# Shaping a minibinder for an anti-sigma factor antagonist

Target, an anti-sigma factor antagonist from Thermomonosporaceae: MNTTYTAEGHIDAHPQVVLSVAHGPGGAIATLQGDLDVATAPALREGLLALLRPGLRLLVLDLSRLWFCDAAGVSVLLGTRRRATLLHIPLRLAAPRSRVAKILEVTGADCGFMIYSTLPEALALPLPPTLGPDRHRALCAG

Starting binder, 65 residues in three helices: PSEEEREKRRRERMMIDFRMLYRLVDEGQINEEARIIMEYQGMNKEQFKEAAKRVMEWVEEEMEQ

The two are predicted to dock like this:
Amino acid sequence: MNTTYTAEGHIDAHPQVVLSVAHGPGGAIATLQGDLDVATAPALREGLLALLRPGLRLLVLDLSRLWFCDAAGVSVLLGTRRRATLLHIPLRLAAPRSRVAKILEVTGADCGFMIYSTLPEALALPLPPTLGPDRHRALCAG
Amino acid sequence: PSEEEREKRRRERMMIDFRMLYRLVDEGQINEEARIIMEYQGMNKEQFKEAAKRVMEWVEEEMEQ
Repeated sequence: MNTTYTAEGHIDAHPQVVLSVAHGPGGAIATLQGDLDVATAPALREGLLALLRPGLRLLVLDLSRLWFCDAAGVSVLLGTRRRATLLHIPLRLAAPRSRVAKILEVTGADCGFMIYSTLPEALALPLPPTLGPDRHRALCAG
Repeated sequence: PSEEEREKRRRERMMIDFRMLYRLVDEGQINEEARIIMEYQGMNKEQFKEAAKRVMEWVEEEMEQ
């Protein structure tokens, strides 16, 4: 693999992060693919925030193809959660790989996310009502 | 590059990222990523540095086998 130079000076040969969006029953599924780092975070942040519009009933982030997430990535996920909370949109994380799951754990961020081992599990749960009770879950659902 | 090589490079990138953040916060410089994590997680500077250190320790353990 040759070294690929990105616009932000990365010498890493990893692909750009890709955000793919599909409508599923009751909401949207956003699949994150690639590496989420300082080079890719601004575009992903914009893409995720654009999905969070009033009236969206659920957003599921499929993390099964997210190979890397550093502090910039954690900040994007936290910002997405903050916006979802402000708009009363339930946010679910599905299938984080071990490294991504670990960084969420060590930073304490996992406490505020509904995290599911698989995408089908994240989609099978009933949609919460438009509500205030999710504030309790968002604080620490462990 | 093999999957093992890609994973090794990702571990090295993680180490570099959190080492940099640890040093910046220790020096009184808080960039946007650290600020967001600290704010939303309710961490003060010492708690953030401790979390960064735990990430680096975990990465080191993975690198050493």

The target site includes two helical stretches, A71 to R82 and R99 to A109, beside loops carrying D35, W67, F68 and D70. All structures and binding outcomes here are computed, with nothing measured. Each trial mutates the current lead, the best binder so far.

## The target's loops and A71

Trial 1. Binder R10 forms a salt bridge with target D35, while binder D17 lies near target D70, another acid. What does R10H/D17Q do?

Prediction: The pair ranks higher and becomes the current lead. Binder H10 hydrogen-bonds to target D35, and binder Q17 to target D70 and the A71 backbone. Relief of charge repulsion is a plausible reason, though neither mutation is tested alone.

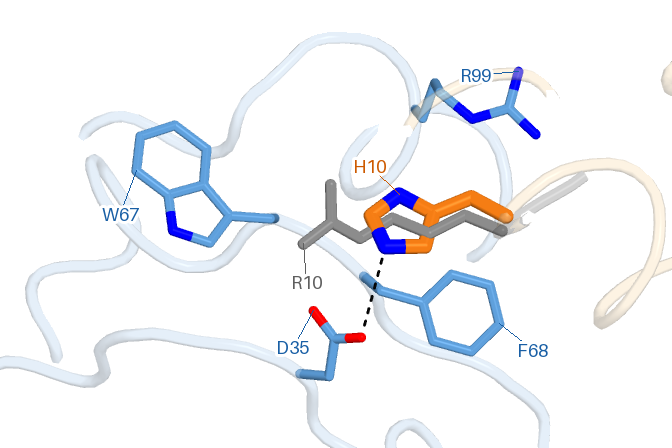
R10H with target D35, W67, F68 and R99, showing the old side chain in gray, the new in orange and target residues in blue. These views use one predicted model apiece and draw its polar contacts as dashes; the discussion ignores those that don't recur across predictions.

Trial 2. Binder L21 grazes target A71, and binder E33 rests against target A71 and A72. How does L21K/E33N fare?

Prediction: It comes out far behind. No reliable bound arrangement emerges, so contacts cannot say which mutation is responsible.

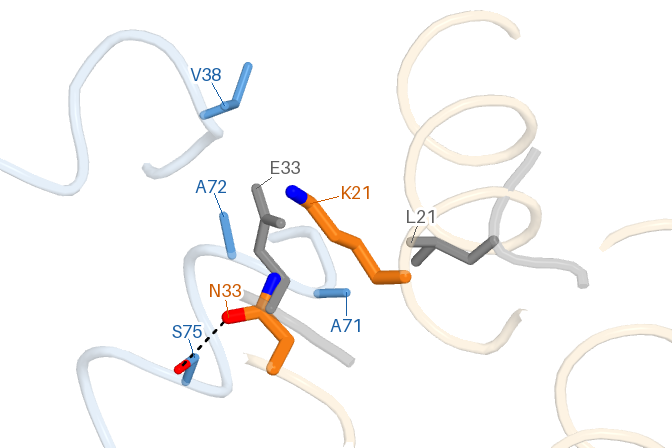
L21K/E33N with target V38, A71, A72 and S75.

## Around target R99 and I103

Trial 3. Binder W58, in helix 3, lies against target R99, K102 and I103. What follows from W58Y?

Prediction: The ranking hardly moves, and the lead stays. Tyrosine keeps target R99 and K102 but loses I103, suggesting that a smaller aromatic ring suffices.

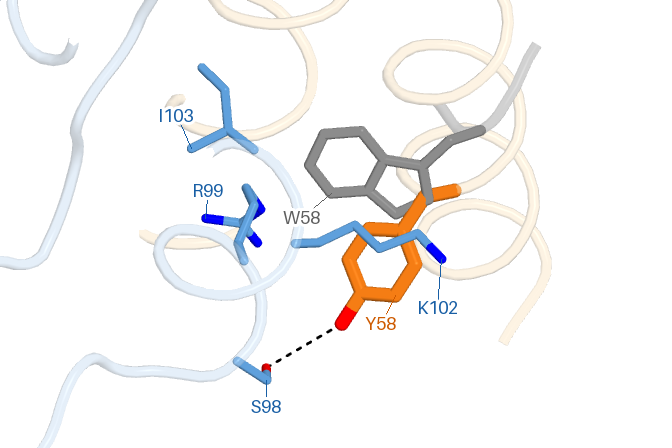
W58Y with target S98, R99, K102 and I103.

Trial 4. Binder F18 touches target A71 and I103, and binder E62 forms a salt bridge with target R99. What about F18G/E62D?

Prediction: The calculation strongly disfavors it and finds no dependable pose. Glycine removes a ring spanning both target helices and may loosen binder helix 1, but this trial cannot separate the mutations.

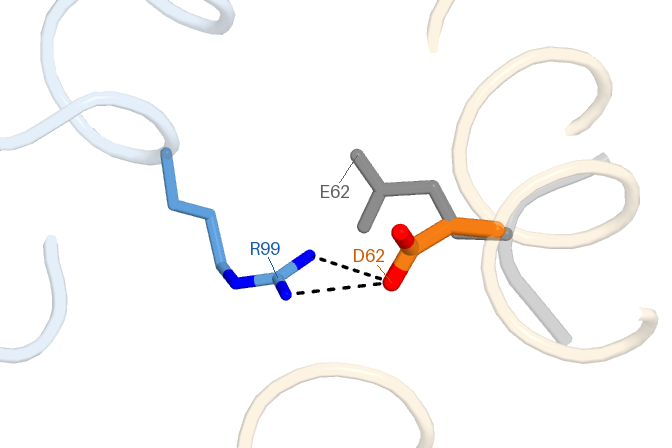
E62D with target R99.

Trial 5. Binder V55, in helix 3, nestles against target I103 and V106. How does V55N compare?

Prediction: It is predicted to bind far more weakly, and its placement is uncertain. A polar amide probably suits this hydrophobic patch poorly, since burying it leaves hydrogen bonds unsatisfied.

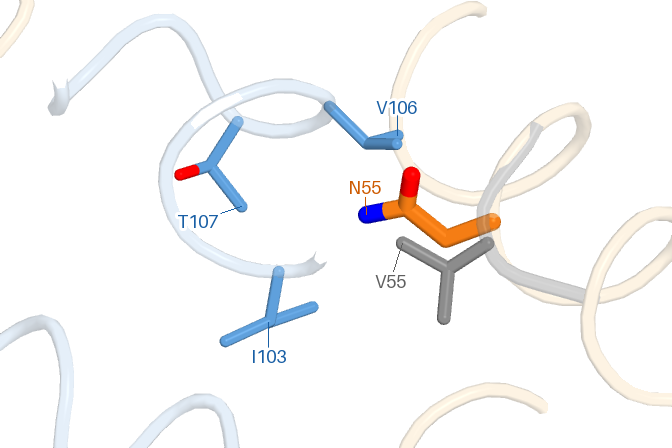
V55N, laid onto the earlier design's pose, with target I103, V106 and T107.

## The A71 helix and the charged edges

Trial 6. Binder R11 leans on the like-charged target R99, and binder I37, in helix 2, contacts target A71 and V74. Where does R11K/I37T rank?

Prediction: It ranks much lower. Binder K11 has no steady partner, and binder T37 only brushes target S75 and L78. Lost hydrophobic packing at position 37 is a likely cause, although R11K may contribute.

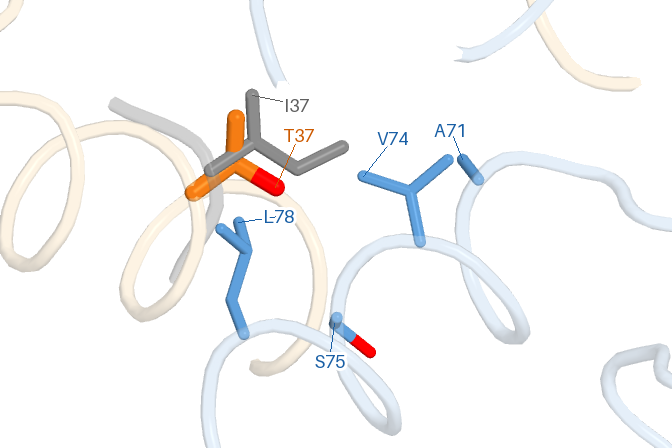
I37T with target A71, V74, S75 and L78.

Trial 7. Binder E62 pairs with target R99. What does E62D do alone?

Prediction: It comes out about level and is not kept. The shorter acid preserves the salt bridge, which points to F18G as the likely problem in trial 4.

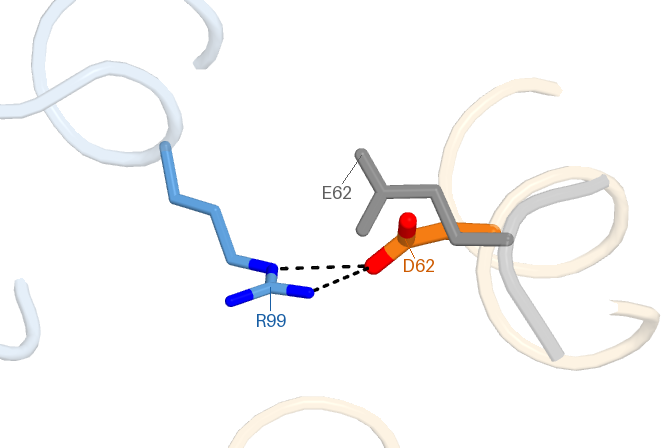
E62D with target R99.

Trial 8. Binder R13 forms salt bridges with target D35 and D37 and contacts target H14 and F68. Binder R54 skims target V106. What is expected of R13I/R54I?

Prediction: The pair is predicted to diminish binding. Binder I13 retains only target F68, while binder I54 settles against target V106. The added packing may not repay the lost salt bridges.

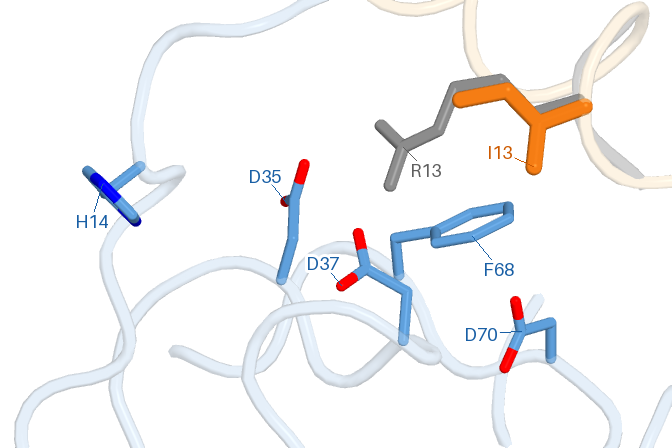
R13I with target H14, D35, D37, F68 and D70.

Trial 9. Binder E33, in helix 2, sits against target A71 and A72. How does E33I fare?

Prediction: It comes out ahead and becomes the current lead. Isoleucine covers the same alanines, and binder Q41 gains a hydrogen bond to the target T107 backbone. A nonpolar side chain probably matches the alanines' methyl groups better than a charged one.

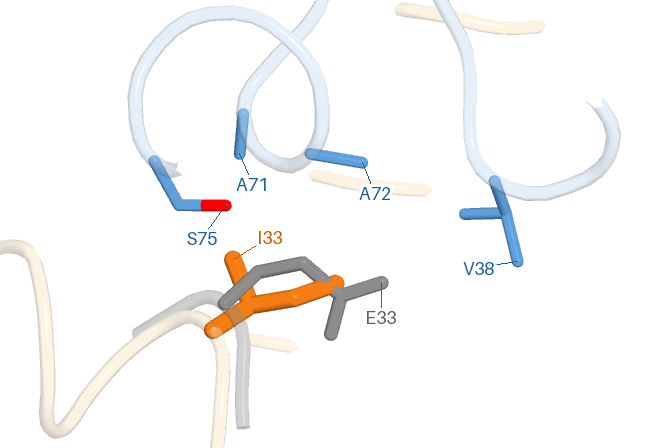
E33I with target V38, A71, A72 and S75.

## Across the two target helices

Trial 10. Binder Y40 lies over target L78, G79 and R82, and binder R54 now hydrogen-bonds to the target V106 backbone. What does Y40F/R54Y do?

Prediction: It falls far behind. Binder F40 keeps the same neighbors, while binder Y54 touches target V106 without the hydrogen bond. Binder Q41 also loses its bond to target T107. These polar losses may matter, but neither mutation can be singled out.

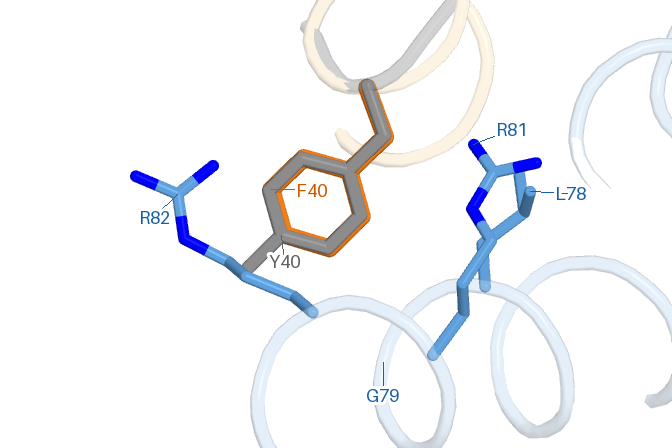
Y40F with target L78, G79, R81 and R82.

Trial 11. Binder H10 hydrogen-bonds to target D35, and binder A51, in helix 3, scarcely reaches target V106. What about H10R/A51M?

Prediction: This variant is predicted to bind more tightly and takes over as the current lead. Binder R10 restores the salt bridge to target D35, and binder M51 reaches target T107. Charge pairing, extra packing or both could explain the gain.

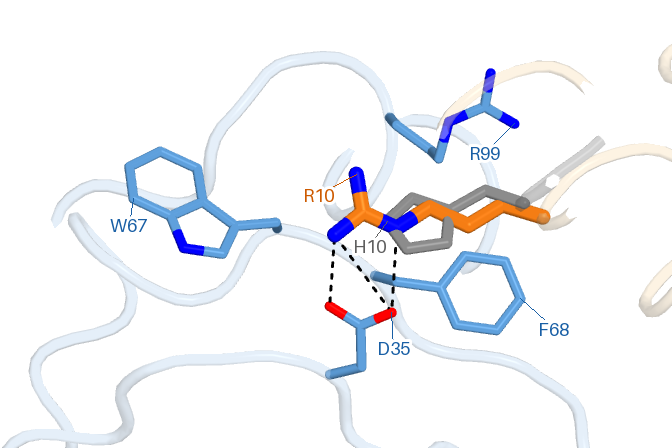
H10R with target D35, W67, F68 and R99.

Trial 12. Binder I36, in helix 2, touches target S75. How does I36T compare?

Prediction: It ranks about the same, so isoleucine stays. Threonine still meets target S75, whose small polar side chain seems to accept either neighbor.

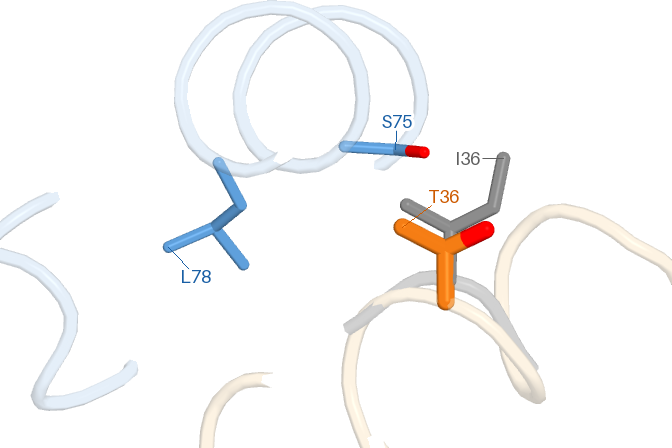
I36T with target S75 and L78.

Trial 13. Binder R11 sits near target R99, and binder W58 contacts target R99, K102 and I103. What follows from R11L/W58Y?

Prediction: Computed binding is essentially unchanged, and the lead stays. Binder L11 rests against target R99, and binder Y58 hydrogen-bonds to it, while binder F18 loses target I103. Gains and losses may cancel.

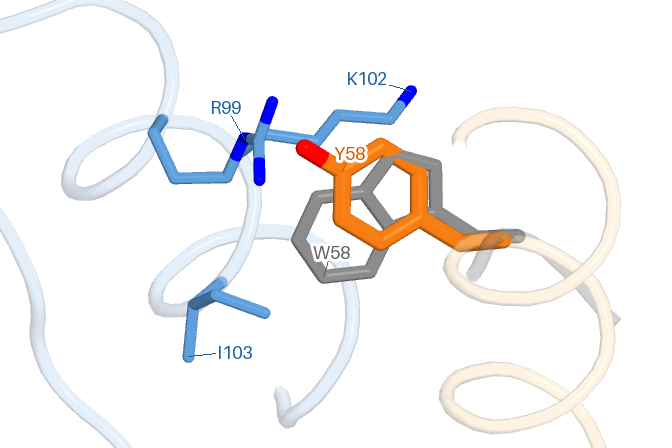
W58Y with target R99, K102 and I103.

## Binder helix 1 and its neighbors

Trial 14. Binder Q17 hydrogen-bonds to target D70 and the A71 backbone, while binder V55 meets target I103 and V106. Where does Q17M/V55F rank?

Prediction: It ranks far lower. Binder M17 touches target D70 but makes neither hydrogen bond, and binder F55 adds a contact with target K102. Lost polar pairing or crowding by the ring could be responsible.

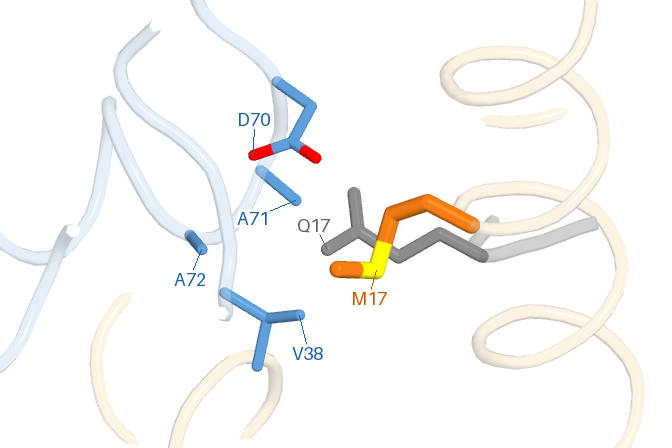
Q17M with target V38, D70, A71 and A72.

Trial 15. Binder E7 forms a salt bridge with target R99. What does E7D do?

Prediction: The calculation has no clear preference, so glutamate stays. Aspartate makes the same bridge, suggesting that either length of acid serves.

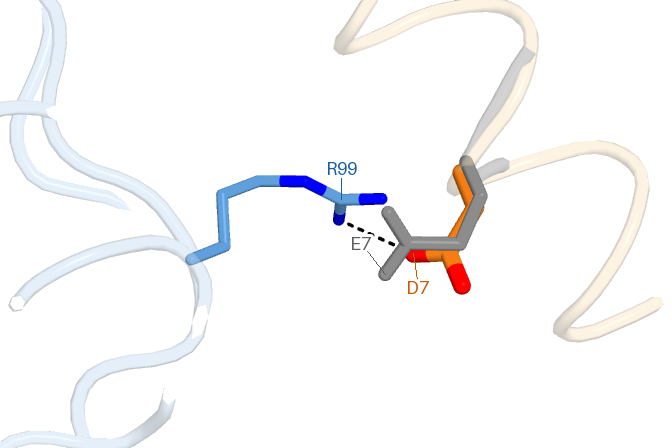
E7D with target R99.

Trial 16. Binder R13 now only grazes target A13, as binder L21 does target A71. How does R13M/L21G fare?

Prediction: It is strongly disfavored by the calculation. Neither new residue holds a steady target contact, and binder I37 loses target A71. These changes hardly explain so large a drop, though glycine may destabilize helix 1.

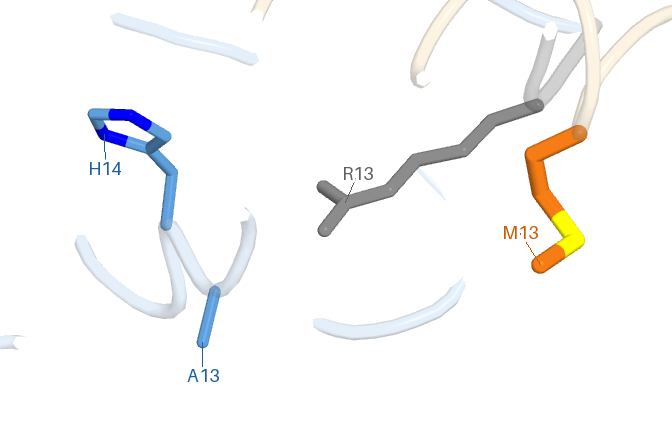
R13M with target A13 and H14.

## The whole interface

The best design comes from trial 11 and ranks far above the start in the prediction. With position 10 back to arginine, its net mutations are D17Q/E33I/A51M.

Final binder: PSEEEREKRRRERMMIQFRMLYRLVDEGQINEIARIIMEYQGMNKEQFKEMAKRVMEWVEEEMEQ

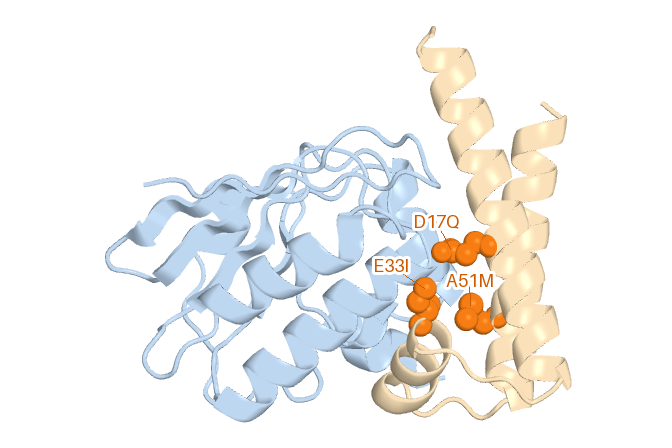
The final complex, with the target pale blue, the binder pale orange and side chains that differ from the start as orange spheres.

The predictions favor a hydrophobic center: binder F18 between target A71 and I103, binder I33 and I37 along the target A71 helix, and binder V55 against target I103 and V106. Binder Y40 and M51 extend this packing, and position 58 accepts tryptophan or tyrosine.

Around that center, the favored designs supply matched polar partners. Binder Q17 offers a neutral amide to target D70, binder Q41 bonds to the target backbone, and binder R10 pairs with target D35. Either acid at binder position 7 or 62 can pair with target R99.

The calculations argue against asparagine at binder position 55 and glycine at 18. Less certainly, because those mutations come in pairs, they also discourage glycine at 21, threonine at 37, an acid or methionine at 17, and nonpolar replacements for arginine at 13 and 54.